Designing a minibinder against a Panacea domain-containing protein from Sneathia

The binder covers a mostly helical surface of the target, a Panacea domain-containing protein from Sneathia. Arginines lie among aromatic and aliphatic side chains there, and a nearby loop presents tryptophan and glutamine. All structures and binding effects described here are computed, not measured.

Target sequence: MEYDVLKIAKWLIKYNNFKNETEGEDLITNLKLQKLLYYAQSMSLGFNNKKIFSDRFEPWQHGPVLRKVYDEYKCYGSNGIEYTGENIKLDDETEEILKTTYEYFGKHSAWGLRNLTHSEKPWINAYRLSNLPENIAKEIYIDENEMKEQFIDKYI

Starting binder, 94 residues: MKKSLKELFEEYLEEHGEELAELMKKIEITDEEAEKLRKFLKKFSKVLAEHGYGEPLDVSKLSKSKLFALMNIKQQMKRSFSDEENEEIWKKLR

The predicted pose of the binder on its target:
Amino acid sequence: MEYDVLKIAKWLIKYNNFKNETEGEDLITNLKLQKLLYYAQSMSLGFNNKKIFSDRFEPWQHGPVLRKVYDEYKCYGSNGIEYTGENIKLDDETEEILKTTYEYFGKHSAWGLRNLTHSEKPWINAYRLSNLPENIAKEIYIDENEMKEQFIDKYI
Amino acid sequence: MKKSLKELFEEYLEEHGEELAELMKKIEITDEEAEKLRKFLKKFSKVLAEHGYGEPLDVSKLSKSKLFALMNIKQQMKRSFSDEENEEIWKKLR
Repeated sequence: MEYDVLKIAKWLIKYNNFKNETEGEDLITNLKLQKLLYYAQSMSLGFNNKKIFSDRFEPWQHGPVLRKVYDEYKCYGSNGIEYTGENIKLDDETEEILKTTYEYFGKHSAWGLRNLTHSEKPWINAYRLSNLPENIAKEIYIDENEMKEQFIDKYI
Repeated sequence: MKKSLKELFEEYLEEHGEELAELMKKIEITDEEAEKLRKFLKKFSKVLAEHGYGEPLDVSKLSKSKLFALMNIKQQMKRSFSDEENEEIWKKLR
């Protein structure tokens, strides 16, 4: 049902690396990976009313971030990420969501995706809350119902 | 000498001022929230000054937008101070 988010991240990286080899697309960066994961989860919530992973997004200055994934790939800095491990098998529904997300949102630059999230209520509301004094020492997460509603309203 | 709250914010504005202005059009802060921010930032500025991070910033006449914007210095603190320094400051604010 729900996957380890690092498995999903690796799937997206491997898919991108295939596109890099076959079509010359730029290698995916940590920043872009975060935004694609955000839109994949939003798409799954919108189309299937299901989460791909249980991890929650934090409203960082440059858009939604999964800390676990960020920490895994921070060693690349701003450089492209490579994955040379084994093939990653996912169920058909999840693979379809990830491929659709990649093809639709992946055409934008990382900064372009960051700008998209900045224009959308889920990030705006969470970012606002995270900067209020009573919340400054708390972990504030982007609301998943808002992610679902925003995705349906804007992209479906 | 360690950077003050004012210097941290000036660096933030130099890097992100246009983006911040655009974002502030989308964020609404109530008068009540603005006063909570003012009280917090006054305490924060004082704590920084007491720990040698420059002179206190006068927040008494800052607009609601600037008060909210100053909360973004948390990111500048992560870049400017060690984890130990940040934790020490944070303990004083809790």

Each candidate edits the parent, meaning the best design so far. Edited positions always belong to the binder.

Q: Loop residue E28 makes a backbone hydrogen bond to target R128. What does E28L do?

A: The modelled interface deteriorates sharply, and the binder has no reliable placement. Leucine keeps the same backbone, so that bond alone does not explain the loss.

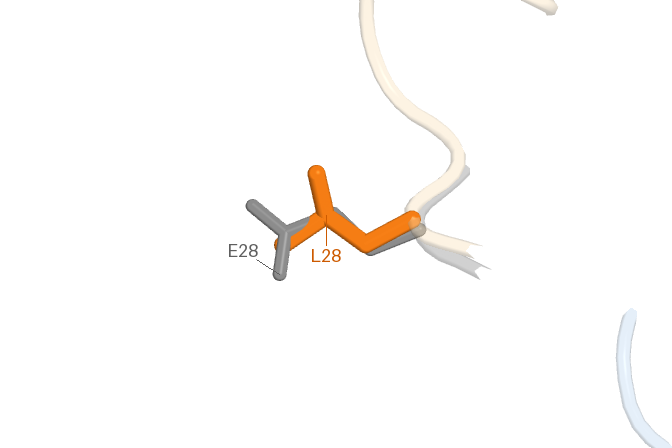
E28L is overlaid on the parent's pose, old side chain gray and new orange, with no target residue (otherwise blue) near enough to draw. Throughout, dashed lines are the polar contacts of just the one model drawn; only those that persist from model to model count as bonds in the text.

Q: In the same loop, I27 rests against target Y127 and R128, while I29 grazes R128. How does I27F/I29D fare?

A: Deterioration is severe, with no convincing pose predicted. A bulkier ring or a new charge could be responsible, but the pair cannot be separated.

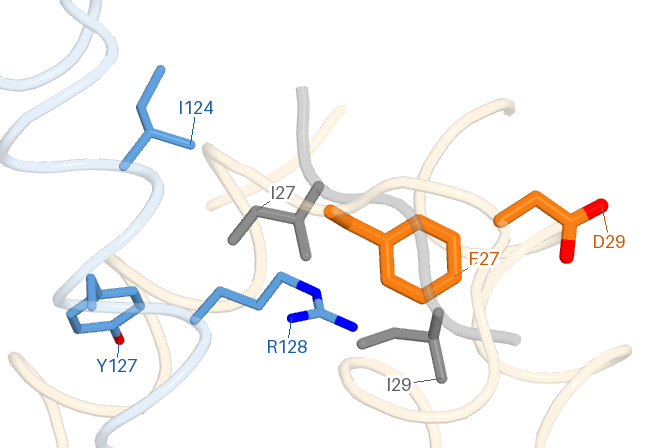
I27F/I29D is overlaid on the parent's pose beside target I124, Y127 and R128.

Q: W90, in helix 4, lies against target I136. What follows from W90K?

A: The modelled interface deteriorates greatly and docking becomes uncertain. Charged, flexible lysine probably cannot replace a broad nonpolar ring beside isoleucine.

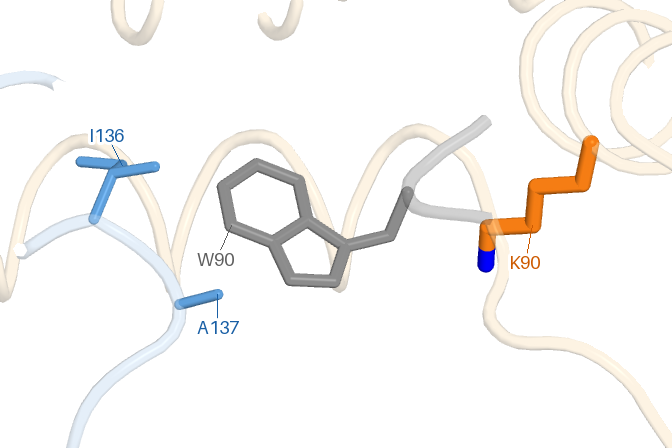
W90K is overlaid on the parent's pose near target I136 and A137.

Q: E19 in helix 1 forms a salt bridge with target R114, and F68 in helix 3 contacts target Y127, R128 and N131. What about E19Y/F68I?

A: The modelled interface deteriorates, leaving the pose in doubt. Losing either the charge pair or the aromatic packing might account for it.

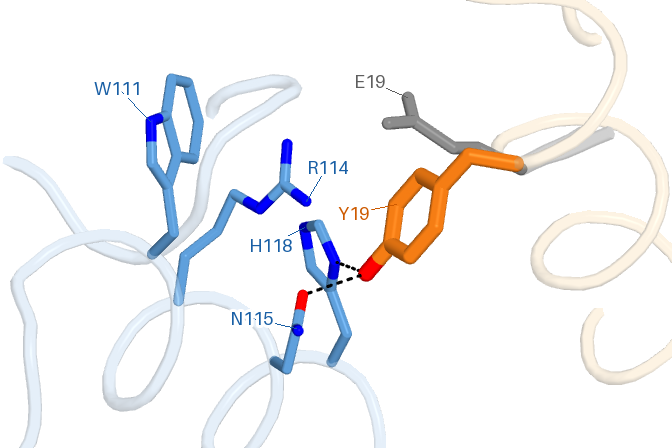
E19Y is shown with target W111, R114, N115 and H118.

Q: F40, in helix 2, covers target P133 and I136. What is the effect of F40L?

A: A large deterioration follows, without a dependable pose. Leucine is still hydrophobic, so the ring's size or shape probably matters.

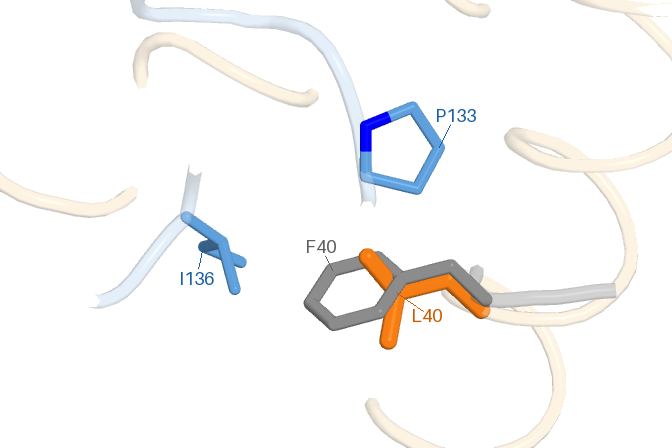
F40L appears beside target P133 and I136.

Q: E28D/F68I alters the residue whose backbone bond reaches target R128 and the ring beside target Y127, R128 and N131. What happens?

A: The modelled interface deteriorates steeply, and no trustworthy arrangement emerges. Both candidates containing F68I lose ground, which casts suspicion on that edit without isolating it.

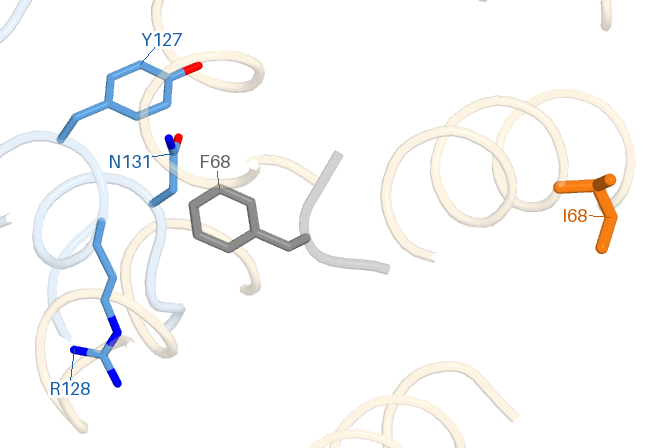
F68I is overlaid on the parent's pose with target Y127, R128 and N131.

Q: Q75, in helix 3, just brushes target Q61. What does Q75W do?

A: The modelled interface improves, and this candidate becomes the parent. W75 lies against target W60 and Q61, its large ring probably reaching surface that glutamine leaves uncovered. Elsewhere, binder H16 gains a hydrogen bond to target Q61, binder K74 gains one to the backbone of target S130, and binder L23 meets target I124.

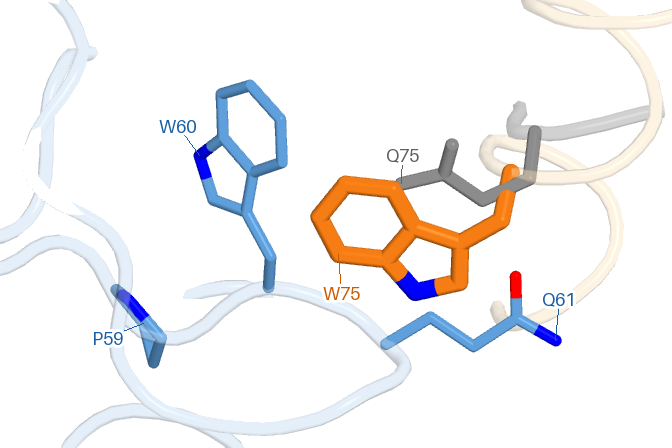
Q75W is shown with target P59, W60 and Q61.

Q: E33 in helix 2 forms a salt bridge with target R128 and touches target L132, while M71 in helix 3 meets target N131 and I136. How does E33H/M71I compare?

A: The modelled interface deteriorates badly, with no settled pose. Histidine gives up the negative charge and isoleucine branches where methionine is flexible; either could be costly.

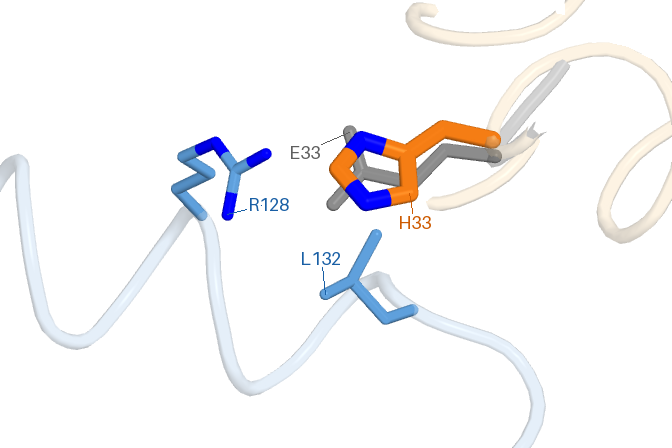
E33H is overlaid on the parent's pose near target R128 and L132.

Q: I27 contacts target Y127 and R128, and W75 contacts target W60 and Q61. What comes of I27V/W75Q?

A: The deterioration is large and the placement unreliable. Undoing the tryptophan gain probably contributes, and shortening I27 may add to the loss.

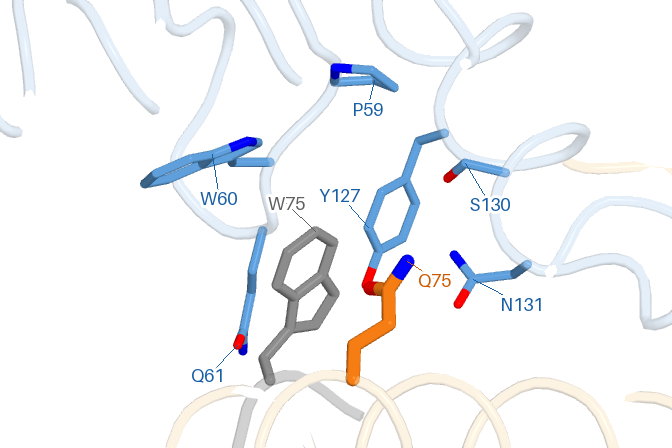
W75Q appears among target residues including W60, Q61, Y127 and N131.

Q: What if W75N alone replaces the ring lying against target W60 and Q61?

A: The modelled interface deteriorates. N75 holds no lasting target contact, presumably being too short. Binder L23 loses target I124 and binder K74 loses its bond to the target S130 backbone, although binder K26 gains one to the backbone of target H118.

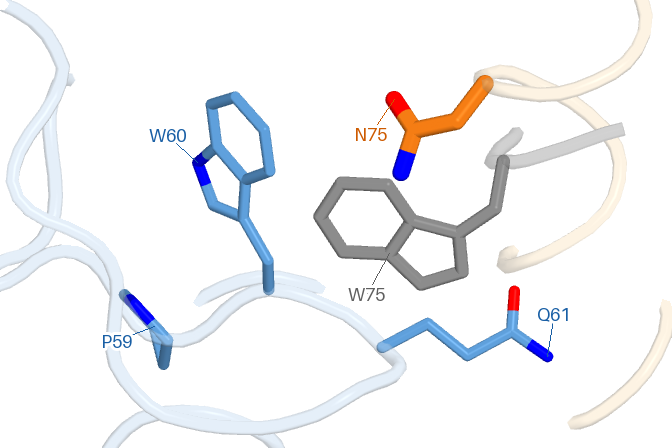
W75N is shown beside target P59, W60 and Q61.

Q: L23 in helix 1 sits against target W123, I124 and Y127, and E33 pairs with target R128. What does L23E/E33D bring?

A: It brings a severe deterioration and no credible pose. A charge on a nonpolar patch may be to blame, as may an acid with shorter reach.

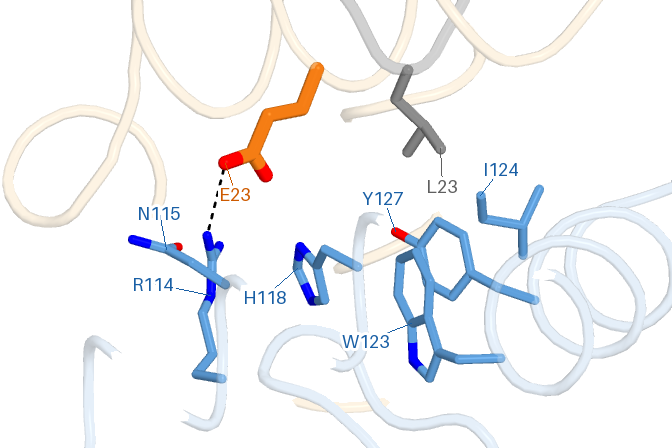
L23E appears among target residues including H118, W123, I124 and Y127.

Q: How does L23V fare against that same patch of target W123, I124 and Y127?

A: The modelled interface is essentially unchanged, so the parent stays. V23 still touches target W123 and Y127, suggesting that a smaller hydrophobic side chain suffices.

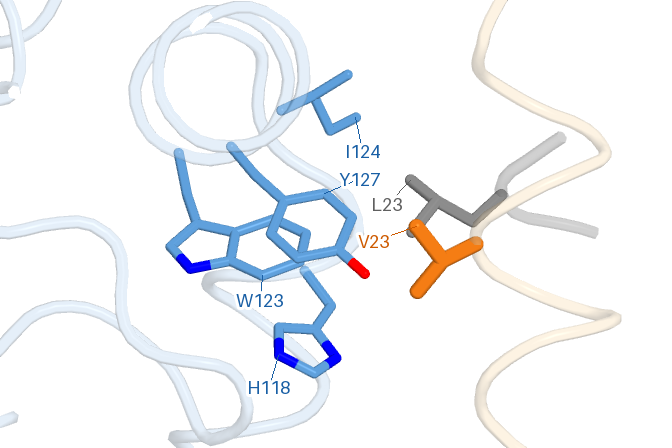
L23V is shown with target H118, W123, I124 and Y127.

Q: E28 has its backbone bond to target R128, whereas E32 in helix 2 has no consistent target partner. What about E28S/E32S?

A: The modelled interface holds level, and neither edit is kept. S28 preserves the bond and S32 remains unengaged, so neither glutamate side chain appears essential. Binder R94 also picks up target A137.

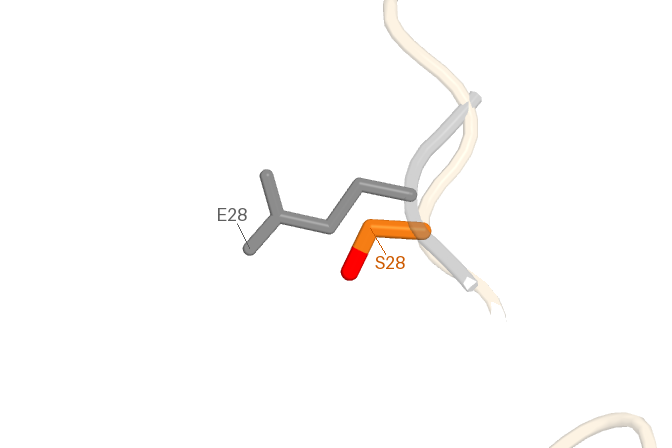
E28S is shown with no target residue near enough to draw.

Q: K36 in helix 2 skims target P133 and E134. K74 in helix 3 hydrogen-bonds to target S130 and N131 and touches target I136. What does K36N/K74M do?

A: The modelled interface improves greatly, and both edits enter the parent. N36 rests on target P133, while M74 only grazes target I136. Binder W75 now hydrogen-bonds to target N131 and meets I136, and binder N72 reaches target Q61. The K74 hydrogen bonds disappear, as do the contacts of binder H16, L23 and F40 with target Q61, I124 and P133, respectively. Shedding positive charge near an arginine-bearing surface may help, as may the repacking, but neither edit earns the credit alone.

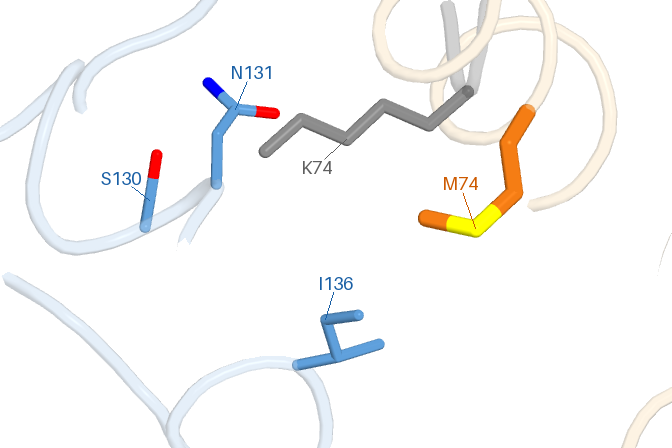
K74M appears with target S130, N131 and I136.

Q: N72, in helix 3, touches target Q61 and hydrogen-bonds to target Y127. What follows from N72D?

A: The modelled interface deteriorates sharply. D72 keeps the Q61 contact but loses the hydrogen bond, the binder shifts, and its N36 leaves target P133. Aspartate is similar in size, so its charge or its lack of a side-chain donor is the likely cause.

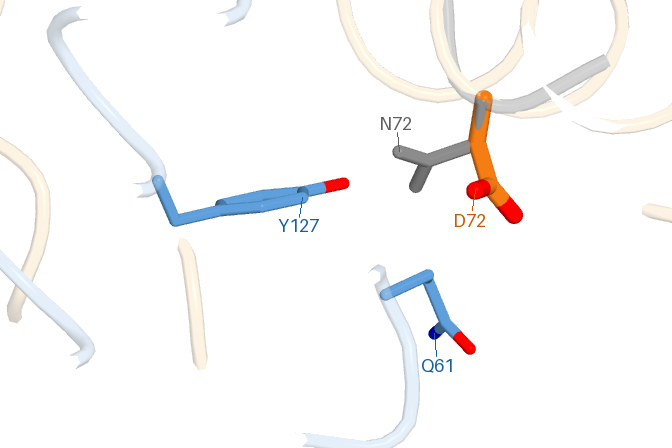
N72D is shown beside target Q61 and Y127.

Q: E19 still forms its salt bridge with target R114. How does E19H compare?

A: This edit improves the modelled interface and is carried forward. H19 lies against target R114 and hydrogen-bonds to it and to target H118. Binder L23 also reaches H118, though binder N36 loses target P133. A compact ring that can donate and accept hydrogen bonds seems to outweigh the lost charge pair.

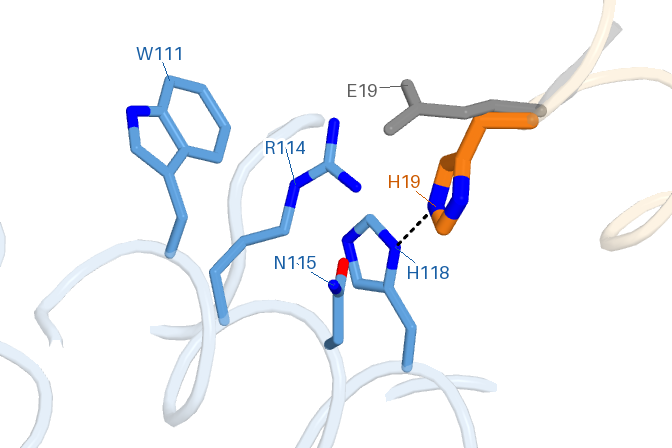
E19H appears with target W111, R114, N115 and H118.

Q: W75 now hydrogen-bonds to target N131 and rests on target I136. What does W75I do?

A: The modelled interface deteriorates. I75 makes only glancing contact with target S130 and N131. Binder N72 and Q76 lose target Q61, despite added packing elsewhere on target H118 and Y127. Isoleucine lacks tryptophan's reach and ring NH, so hydrophobicity alone seems insufficient.

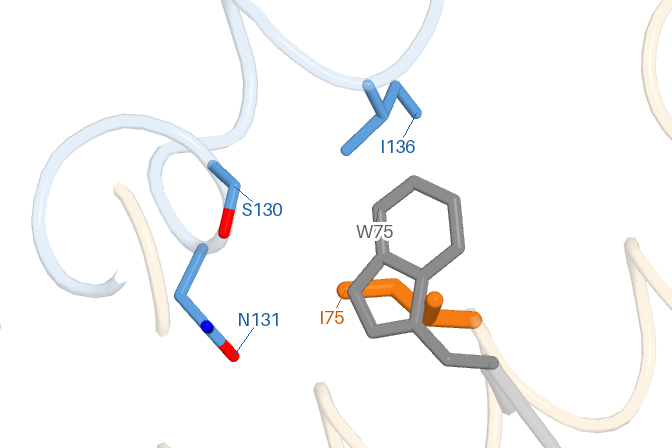
W75I is shown near target S130, N131 and I136.

Q: L37, in helix 2, leans on target P133. What is the effect of L37A?

A: The modelled interface suffers a large deterioration. A37 still touches P133, but binder M71 loses target I136, N72 loses target Q61, and W75 loses its bond to target N131. Binder H16 and F68 gain contacts with target Q61 and R128, respectively. Leucine's bulk may hold the binder at an angle that suits helix 3.

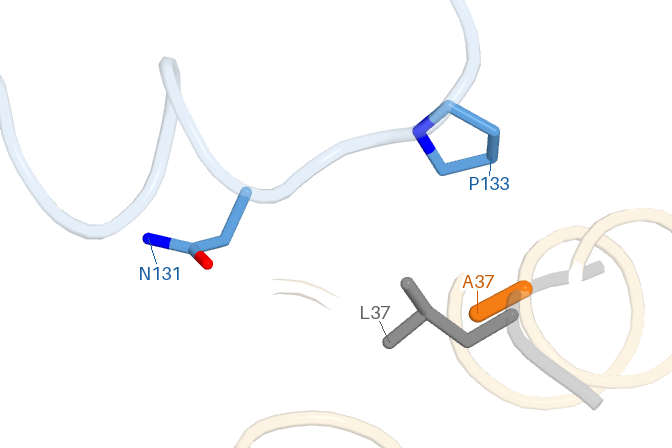
L37A appears beside target N131 and P133.

The best design overall carries E19H/K36N/K74M/Q75W. Its modelled interface is greatly improved over the start and is predicted with confidence.

Final sequence: MKKSLKELFEEYLEEHGEHLAELMKKIEITDEEAENLRKFLKKFSKVLAEHGYGEPLDVSKLSKSKLFALMNIMWQMKRSFSDEENEEIWKKLR

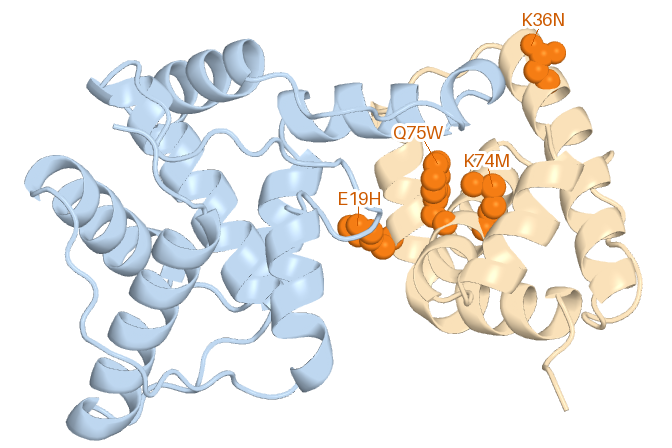
The whole final complex shows the target in pale blue, the binder in pale orange, and side chains that differ from the start as orange spheres.

For this target, the predictions favor broad hydrophobic coverage. Binder L23 meets target W123, with valine tolerated, and binder I27 and F68 cover target Y127. Binder L37 sits on target P133, while binder F40, M71, M74 and W90 gather around target I136. At binder position 75, tryptophan is preferred to glutamine, asparagine or isoleucine.

Among polar contacts, they favor binder H19 beside target R114 and H118, a neutral amide at binder position 72 for target Y127, and binder E33 and the backbone at position 28 for target R128. They also prefer asparagine and methionine, taken together, to the binder's lysines at 36 and 74. They argue against shrinking the binder's side chains at 37, 40 or 75, and against leucine at 28, aspartate at 72 or lysine at 90.